How does a small protein hold on to a helical surface where oily side chains lie among charged ones? It has to cover leucine, phenylalanine and methionine without stranding the nearby glutamates away from water. The target here is a bacterial four-helix bundle protein, and the binder is a 64-residue miniprotein.

Target sequence: MESKKYRHPQIFADVLVLYKQYFQAHSNLPKLFRVTIGSEILSELSSLMRLITLANFKKENSEDWKEAISCLKDIRSRVELLKSYFFVAWEMKLISHGFYADVSNRIESISKQAARWEAWIRKQLTNNKHRS

Starting binder: DIIKFLEKLKKKLSKNPKGKKEVKIIEKILKDLRSGKDLTKKEIKQIASMIKALVKMYMKMRKQ

Modelled complex:
Amino acid sequence: MESKKYRHPQIFADVLVLYKQYFQAHSNLPKLFRVTIGSEILSELSSLMRLITLANFKKENSEDWKEAISCLKDIRSRVELLKSYFFVAWEMKLISHGFYADVSNRIESISKQAARWEAWIRKQLTNNKHRS
Amino acid sequence: DIIKFLEKLKKKLSKNPKGKKEVKIIEKILKDLRSGKDLTKKEIKQIASMIKALVKMYMKMRKQ
């Protein structure tokens, strides 16, 4: 059943795993990278956790669902930005090919979960309109 | 280490015509570093902004 397919804790947990994975690698990177691009990666990961939490609070009515969609669009935009941060780090040879592959796979999973969550909310809005 | 990082950043920004101002700033920072000066907090902020600009350029390339 699509209406109960996944839960907010799963996408949040995946972002938290990505945060922990990067944070451990972060300490081994050159200082200049840590205070520049590394801090931006951490900031974007924190923003994802905040936005996921906000979206989860917005599920009581159609206005809440519209706000949750806005949060999810922001989440998806930031996921694309995060992909670009990791790509730049890999291009500058700051992270290994294996690490890049691992984080890229997790980011793609997060992206798909956000897309499915947004689609589910949009379906609820359509169903709600047809009932009235 | 720092010099090699900045030379790589300069090279990546040079591939975009809109990165010319950033390249000139990096060249000045490199000149100062080669003369034995340390990075200032202002220069670290400038480097952070350049990396953000590089990421945004990559994002735009992916969307096209």

All structures and effects on binding come from computation, with nothing measured at the bench. Each mutant carries swaps in the binder and is compared with the baseline, the best design so far.

What happens when D1Y, I51W and L54W go in together? The mutant ranks far worse. In the baseline, binder Asp1 has no steady partner, while in helix 3 Ile51 rests on target Thr36 and Ile37, and Leu54 on target Val88. The mutant has no reliable pose. Bulky tryptophans may crowd the interface, but no single swap can be blamed.

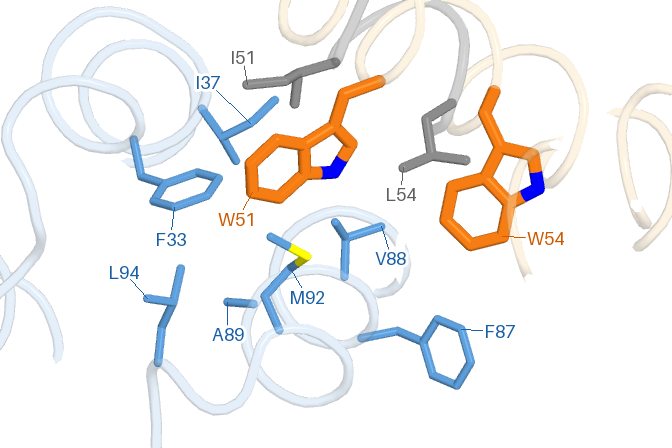
I51W and L54W near target Phe33, Ile37, Val88 and Met92, with old side chains gray, new ones orange and target residues blue. Each close-up shows one of several predicted models, with close polar atoms joined by dashes; the discussion ignores those that don't recur across predictions.

What about I51F alone? Predicted affinity holds steady. The ring keeps target Ile37, gives up Thr36 and reaches Phe33, Val88 and Met92. An aromatic evidently fits among these oily neighbors, but touching more of them brings no gain, and Ile51 stays.

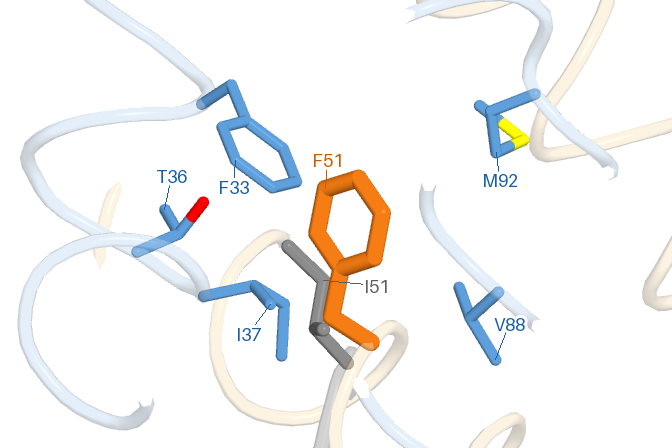
I51F with target Phe33, Thr36, Ile37, Val88 and Met92.

How does L6Q fare in helix 1? It is expected to hurt. Binder Leu6 lies against target Leu32, whereas the glutamine mutant cannot be placed with confidence. A polar amide is probably a poor partner for that hydrocarbon surface.

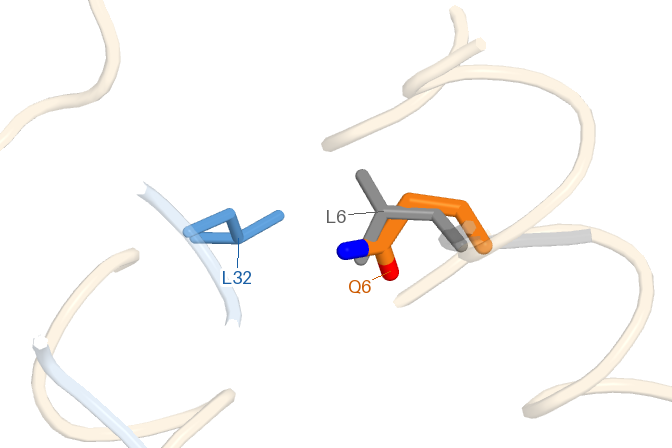
L6Q overlaid on the baseline's pose, beside target Leu32.

And the combination of D1W, K12L and Y58W? It is computed to be unfavorable. Binder Asp1 has no regular contact to lose, but Lys12 in helix 1 forms a salt bridge with target Glu91, and Tyr58 in helix 3 leans on target Phe87. Leucine cannot pair charges and tryptophan needs more room, yet with no dependable pose the cause stays open.

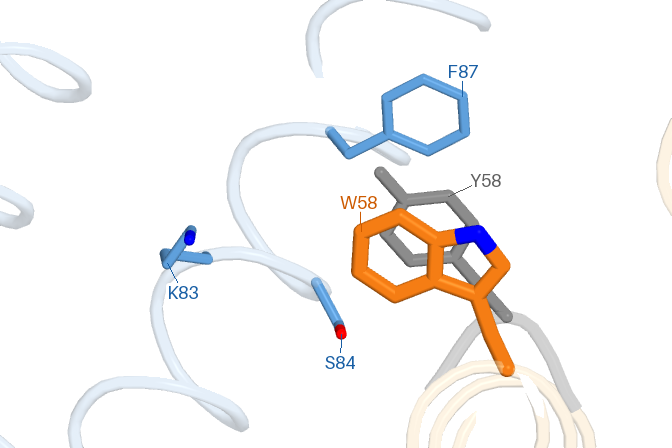
Y58W near target Lys83, Ser84 and Phe87.

What does K56H do in helix 3? Predicted affinity increases. Binder Lys56 has no lasting contact, while histidine settles against target Leu81, which plausibly suits a compact, largely neutral ring better than a charged chain. Binder Lys63 also reaches target Glu80, although binder Phe5 leaves target Leu32 and Leu94, and binder Ile51 leaves target Thr36. This mutant becomes the baseline.

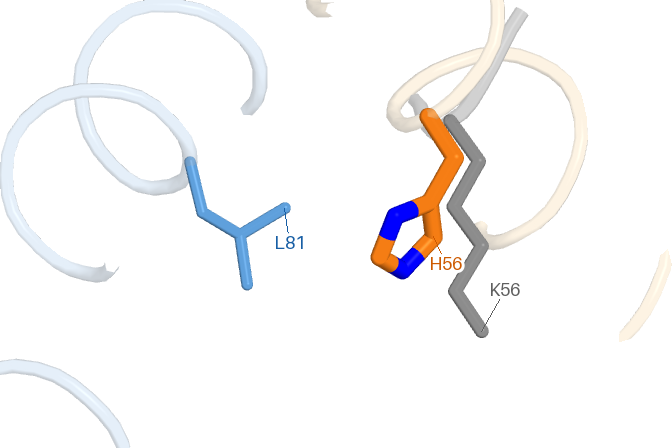
K56H beside target Leu81.

How does the binder's loop respond to L39F? The mutant ranks worse. Phenylalanine touches target Leu32 just as leucine does, but binder Ile44 loses its hold on that residue. The larger ring may disturb the fit around it.

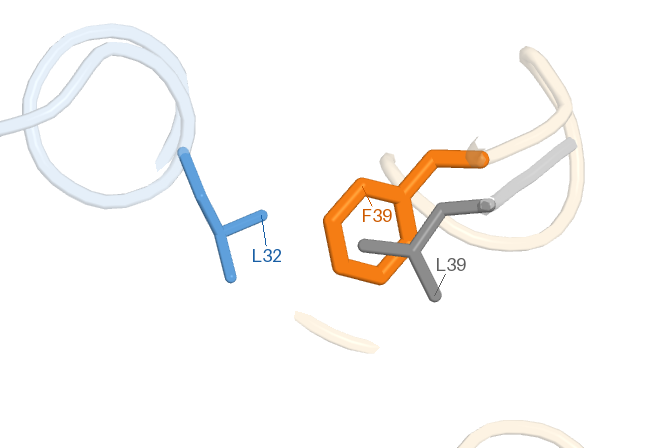
L39F beside target Leu32.

What follows from I47V in helix 3? Predicted affinity decreases. Binder Ile47 has no steady partner, and valine only grazes target Thr36. Farther along, binder His56 leaves target Leu81, binder Tyr58 shifts from target Val88 to Ser84, and binder Met59 loses its backbone hydrogen bond to target Ser84. The helix may sit differently, though the local contacts do not explain why.

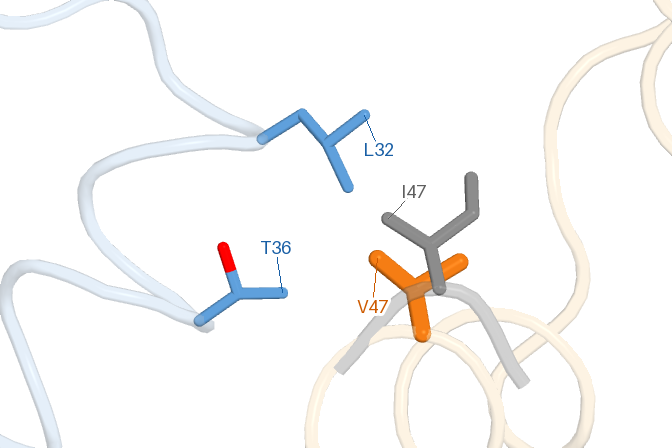
I47V near target Leu32 and Thr36.

Back in the loop, what about L39A? It is expected to hurt. Alanine no longer reaches target Leu32, and binder Ile44 lets go of it too. The His56 contact and the Met59 hydrogen bond also disappear, while binder Phe5 and Ile51 regain their earlier partners. With both a larger and a smaller side chain faring worse, leucine seems well sized here.

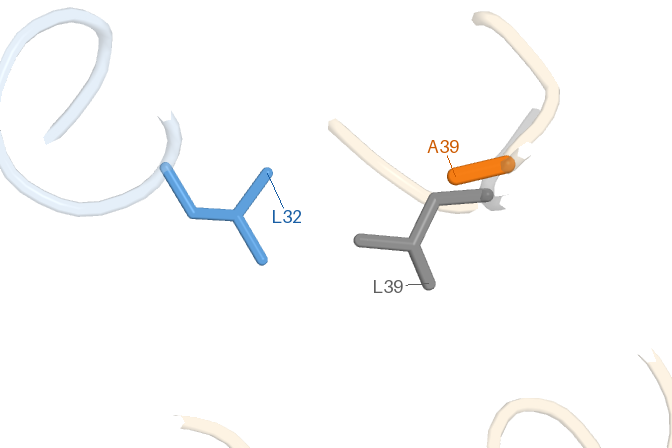
L39A beside target Leu32.

What is the effect of R62S, late in helix 3? The swap is computed to be unfavorable. Binder Arg62 forms a salt bridge with target Glu80, hydrogen bonds to that residue's backbone and to target Ser84, and lies along target Lys83. Serine only brushes Glu80, and binder Phe5 and Lys63 lose contacts as well. A short, neutral side chain apparently cannot replace arginine's reach and charge.

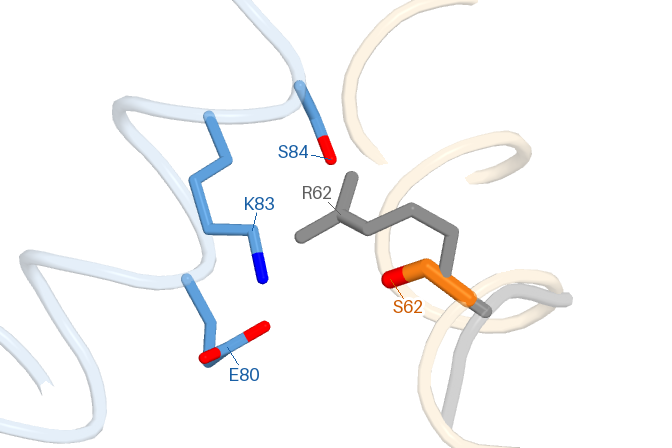
R62S with target Glu80, Lys83 and Ser84.

How about K8S in helix 1? The ranking is essentially unchanged. Binder Lys8 rests on target Met92, while serine just skims Glu91 and Met92. Binder Leu9 picks up target Met92 and binder Phe5 picks up target Leu94, perhaps compensating. Lys8 is retained.

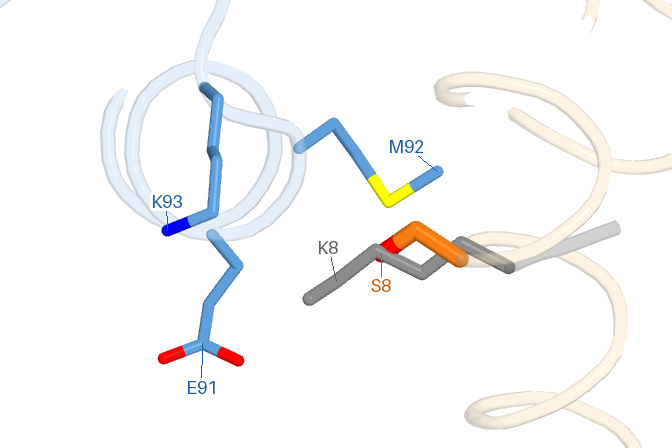
K8S near target Glu91, Met92 and Lys93.

What comes of K52L in helix 3? Predicted affinity decreases sharply. Binder Lys52 lies against target Glu40 and pairs with its charge, and the leucine mutant yields no trustworthy pose. A branched, oily group beside an unpartnered carboxylate is one possible cause.

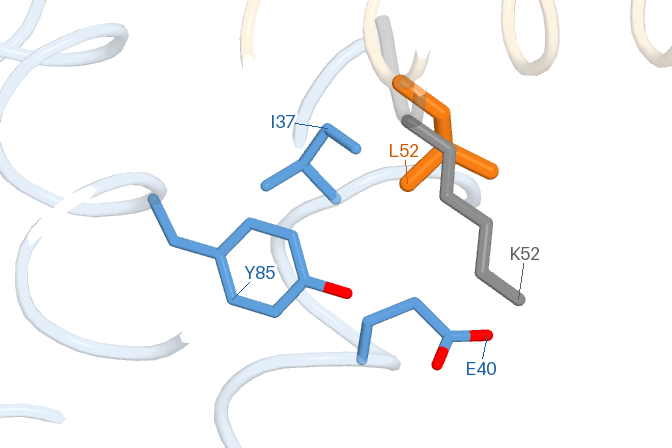
K52L near target Ile37, Glu40 and Tyr85.

And F5S, in helix 1? This swap is expected to help greatly. Binder Phe5 touches target Phe33 and Met92. Serine keeps both and adds a hydrogen bond to the backbone of Met92. Binder Ile2 now meets target Pro30 and Phe33, and binder Leu6 also reaches Phe33, though binder Lys63 slips off target Glu80. Removing the ring seems to let the helix nestle closer, and the mutant becomes the baseline.

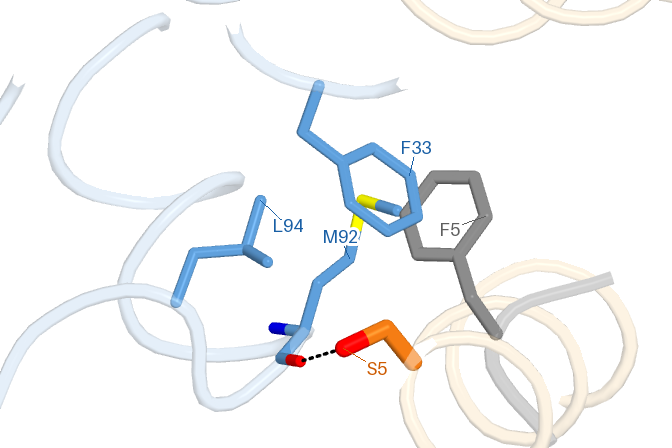
F5S with target Phe33, Met92 and Leu94.

What does K12R change? It is computed to be neutral. Arginine reproduces lysine's packing and salt bridge with target Glu91, as their shared charge would suggest. Binder Lys52 loses target Glu40 with no evident cost, so that pairing may not be essential. The baseline stands.

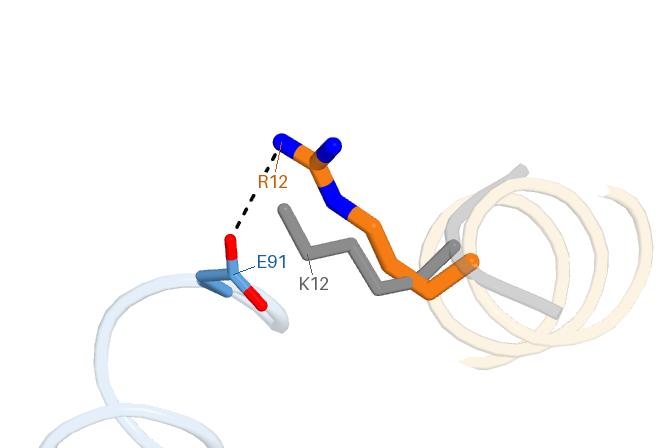
K12R beside target Glu91.

How does M59A turn out in helix 3? The mutant ranks about level. Binder Met59 spans target Ser77, Glu80 and Leu81. Alanine retains Leu81 and the backbone hydrogen bond to target Ser84, while binder Lys52 again parts from target Glu40. The long side chain appears to add little, though it stays.

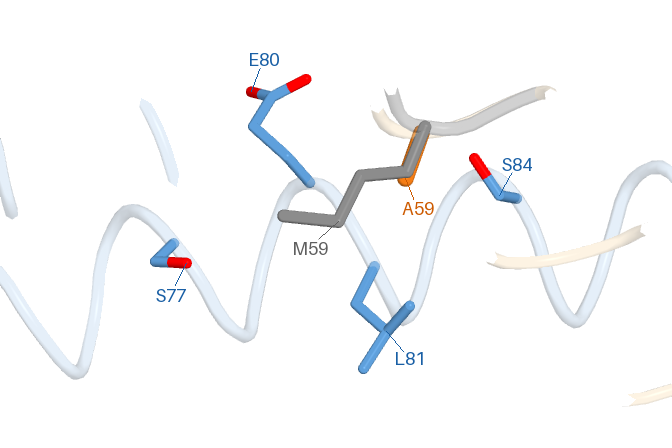
M59A with target Ser77, Glu80, Leu81 and Ser84.

What does I47V do on the present baseline? Predicted affinity barely moves. Binder Ile47 now touches target Leu32, and valine does the same. The swap is not kept, but it shows that the cost of a change can depend on the design around it.

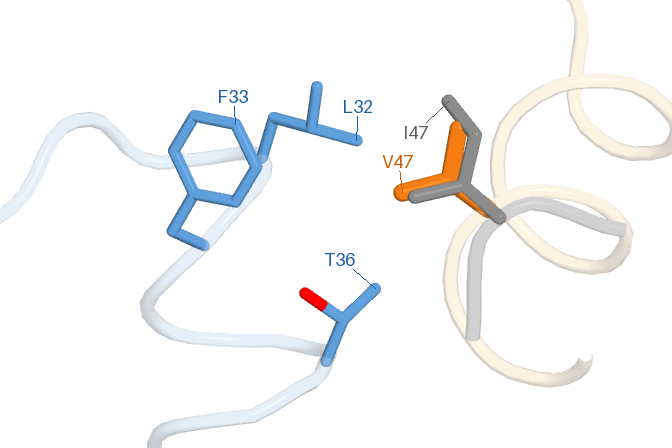
I47V near target Leu32, Phe33 and Thr36.

What if the swap is M59E? It is expected to make little difference. Of methionine's partners, glutamate keeps only target Leu81, and binder Ser5 stops packing against target Met92. Even an acid near target Glu80 is tolerated, suggesting an undemanding position. Met59 remains.

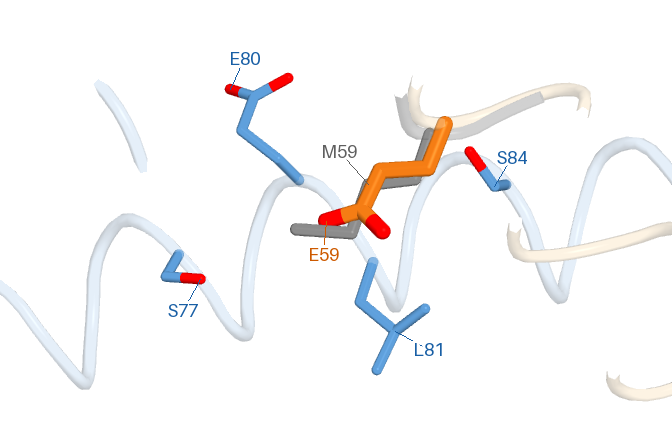
M59E with target Ser77, Glu80, Leu81 and Ser84.

How do I44T, A48K and V55A fare together in helix 3? The mutant ranks better and becomes the baseline. Binder Thr44 keeps isoleucine's contact with target Leu32. Binder Lys48 keeps alanine's contact with target Thr36 and adds a salt bridge to target Glu40, which binder Lys52 relinquishes. Binder Ala55 stays on target Ser84 and Tyr85, loses valine's contact with Val88, and hydrogen bonds to Ser84 through its backbone.

Binder Ile51 and Lys52 also gain target Tyr85, while Ile51 leaves target Phe33. A closer approach and a better-placed charge are both plausible, but the credit belongs to the group.

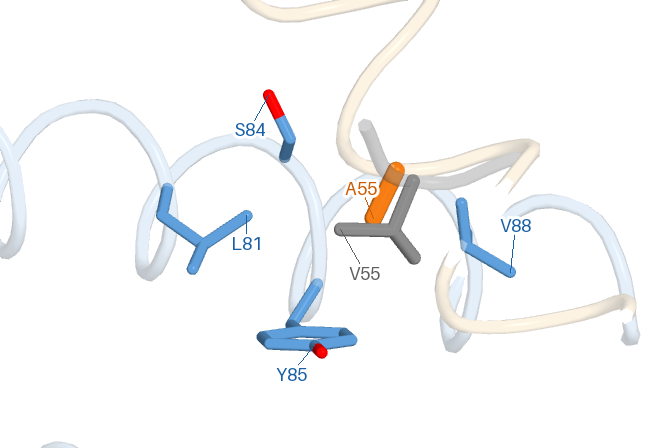
V55A with target Leu81, Ser84, Tyr85 and Val88.

Now what about K52M? Predicted affinity is about the same. Methionine lies on target Glu40 and Tyr85 as lysine does, although binder Ile51 loses Tyr85. Unlike the earlier leucine, it is unbranched and arrives with binder Lys48 already paired to Glu40. Either could explain the tolerance, and Lys52 is kept.

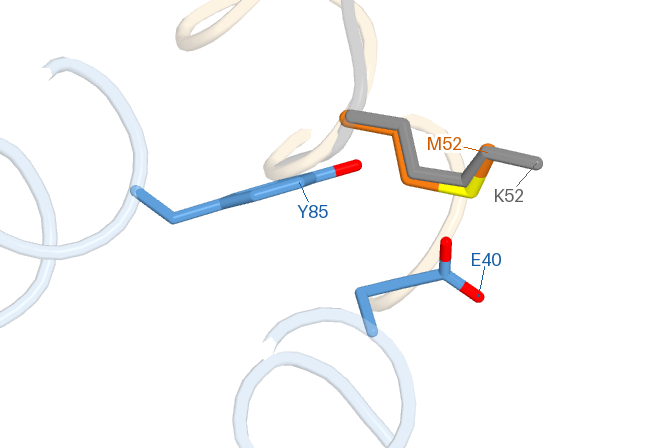
K52M with target Glu40 and Tyr85.

And what does K12N bring? The swap is computed to have little effect. Asparagine gives up lysine's salt bridge and scarcely reaches target Glu91, and binder Tyr58 stops packing on that glutamate. This charge pair seems dispensable, perhaps because water competes for it. The baseline is unchanged.

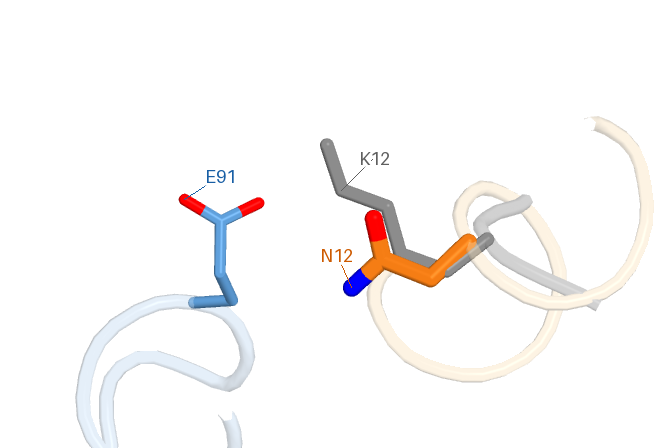
K12N beside target Glu91.

The best design overall carries F5S, I44T, A48K, V55A and K56H. It ranks far better than the start, and its interface is predicted with confidence.

Final binder: DIIKSLEKLKKKLSKNPKGKKEVKIIEKILKDLRSGKDLTKKETKQIKSMIKALAHMYMKMRKQ

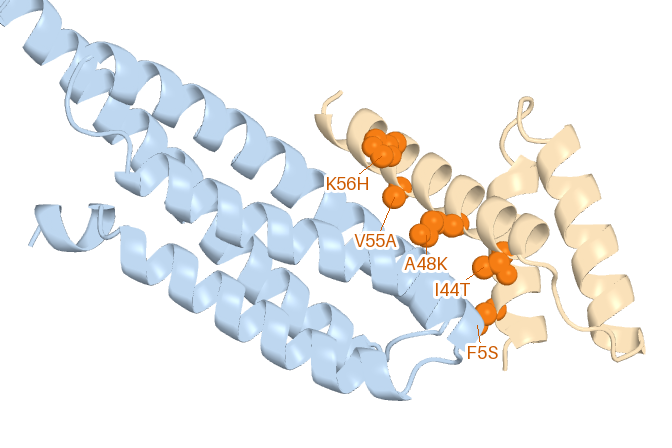
The final complex, with the target pale blue, the binder pale orange and side chains that differ from the start as orange spheres.

So what does this target want? Around target Leu32, Phe33 and Met92, the predictions favor leucines at binder positions 6 and 39, with a small serine at 5 that can hydrogen bond to the target's backbone. Along helix 3, they favor isoleucine or phenylalanine at 51, histidine at 56 against target Leu81, and arginine at 62 for target Glu80 and Ser84. Thr44, Lys48 and Ala55 are favored as a set, with the lysine facing target Glu40.

Binder positions 8, 12 and 59 tolerate the single swaps tried. The predictions argue against glutamine at 6, resizing Leu39, shortening Arg62, placing leucine at 52 with no other partner for target Glu40, and either of the tryptophan-rich combinations. Close fit and well-placed polar groups appear to matter more here than bulk.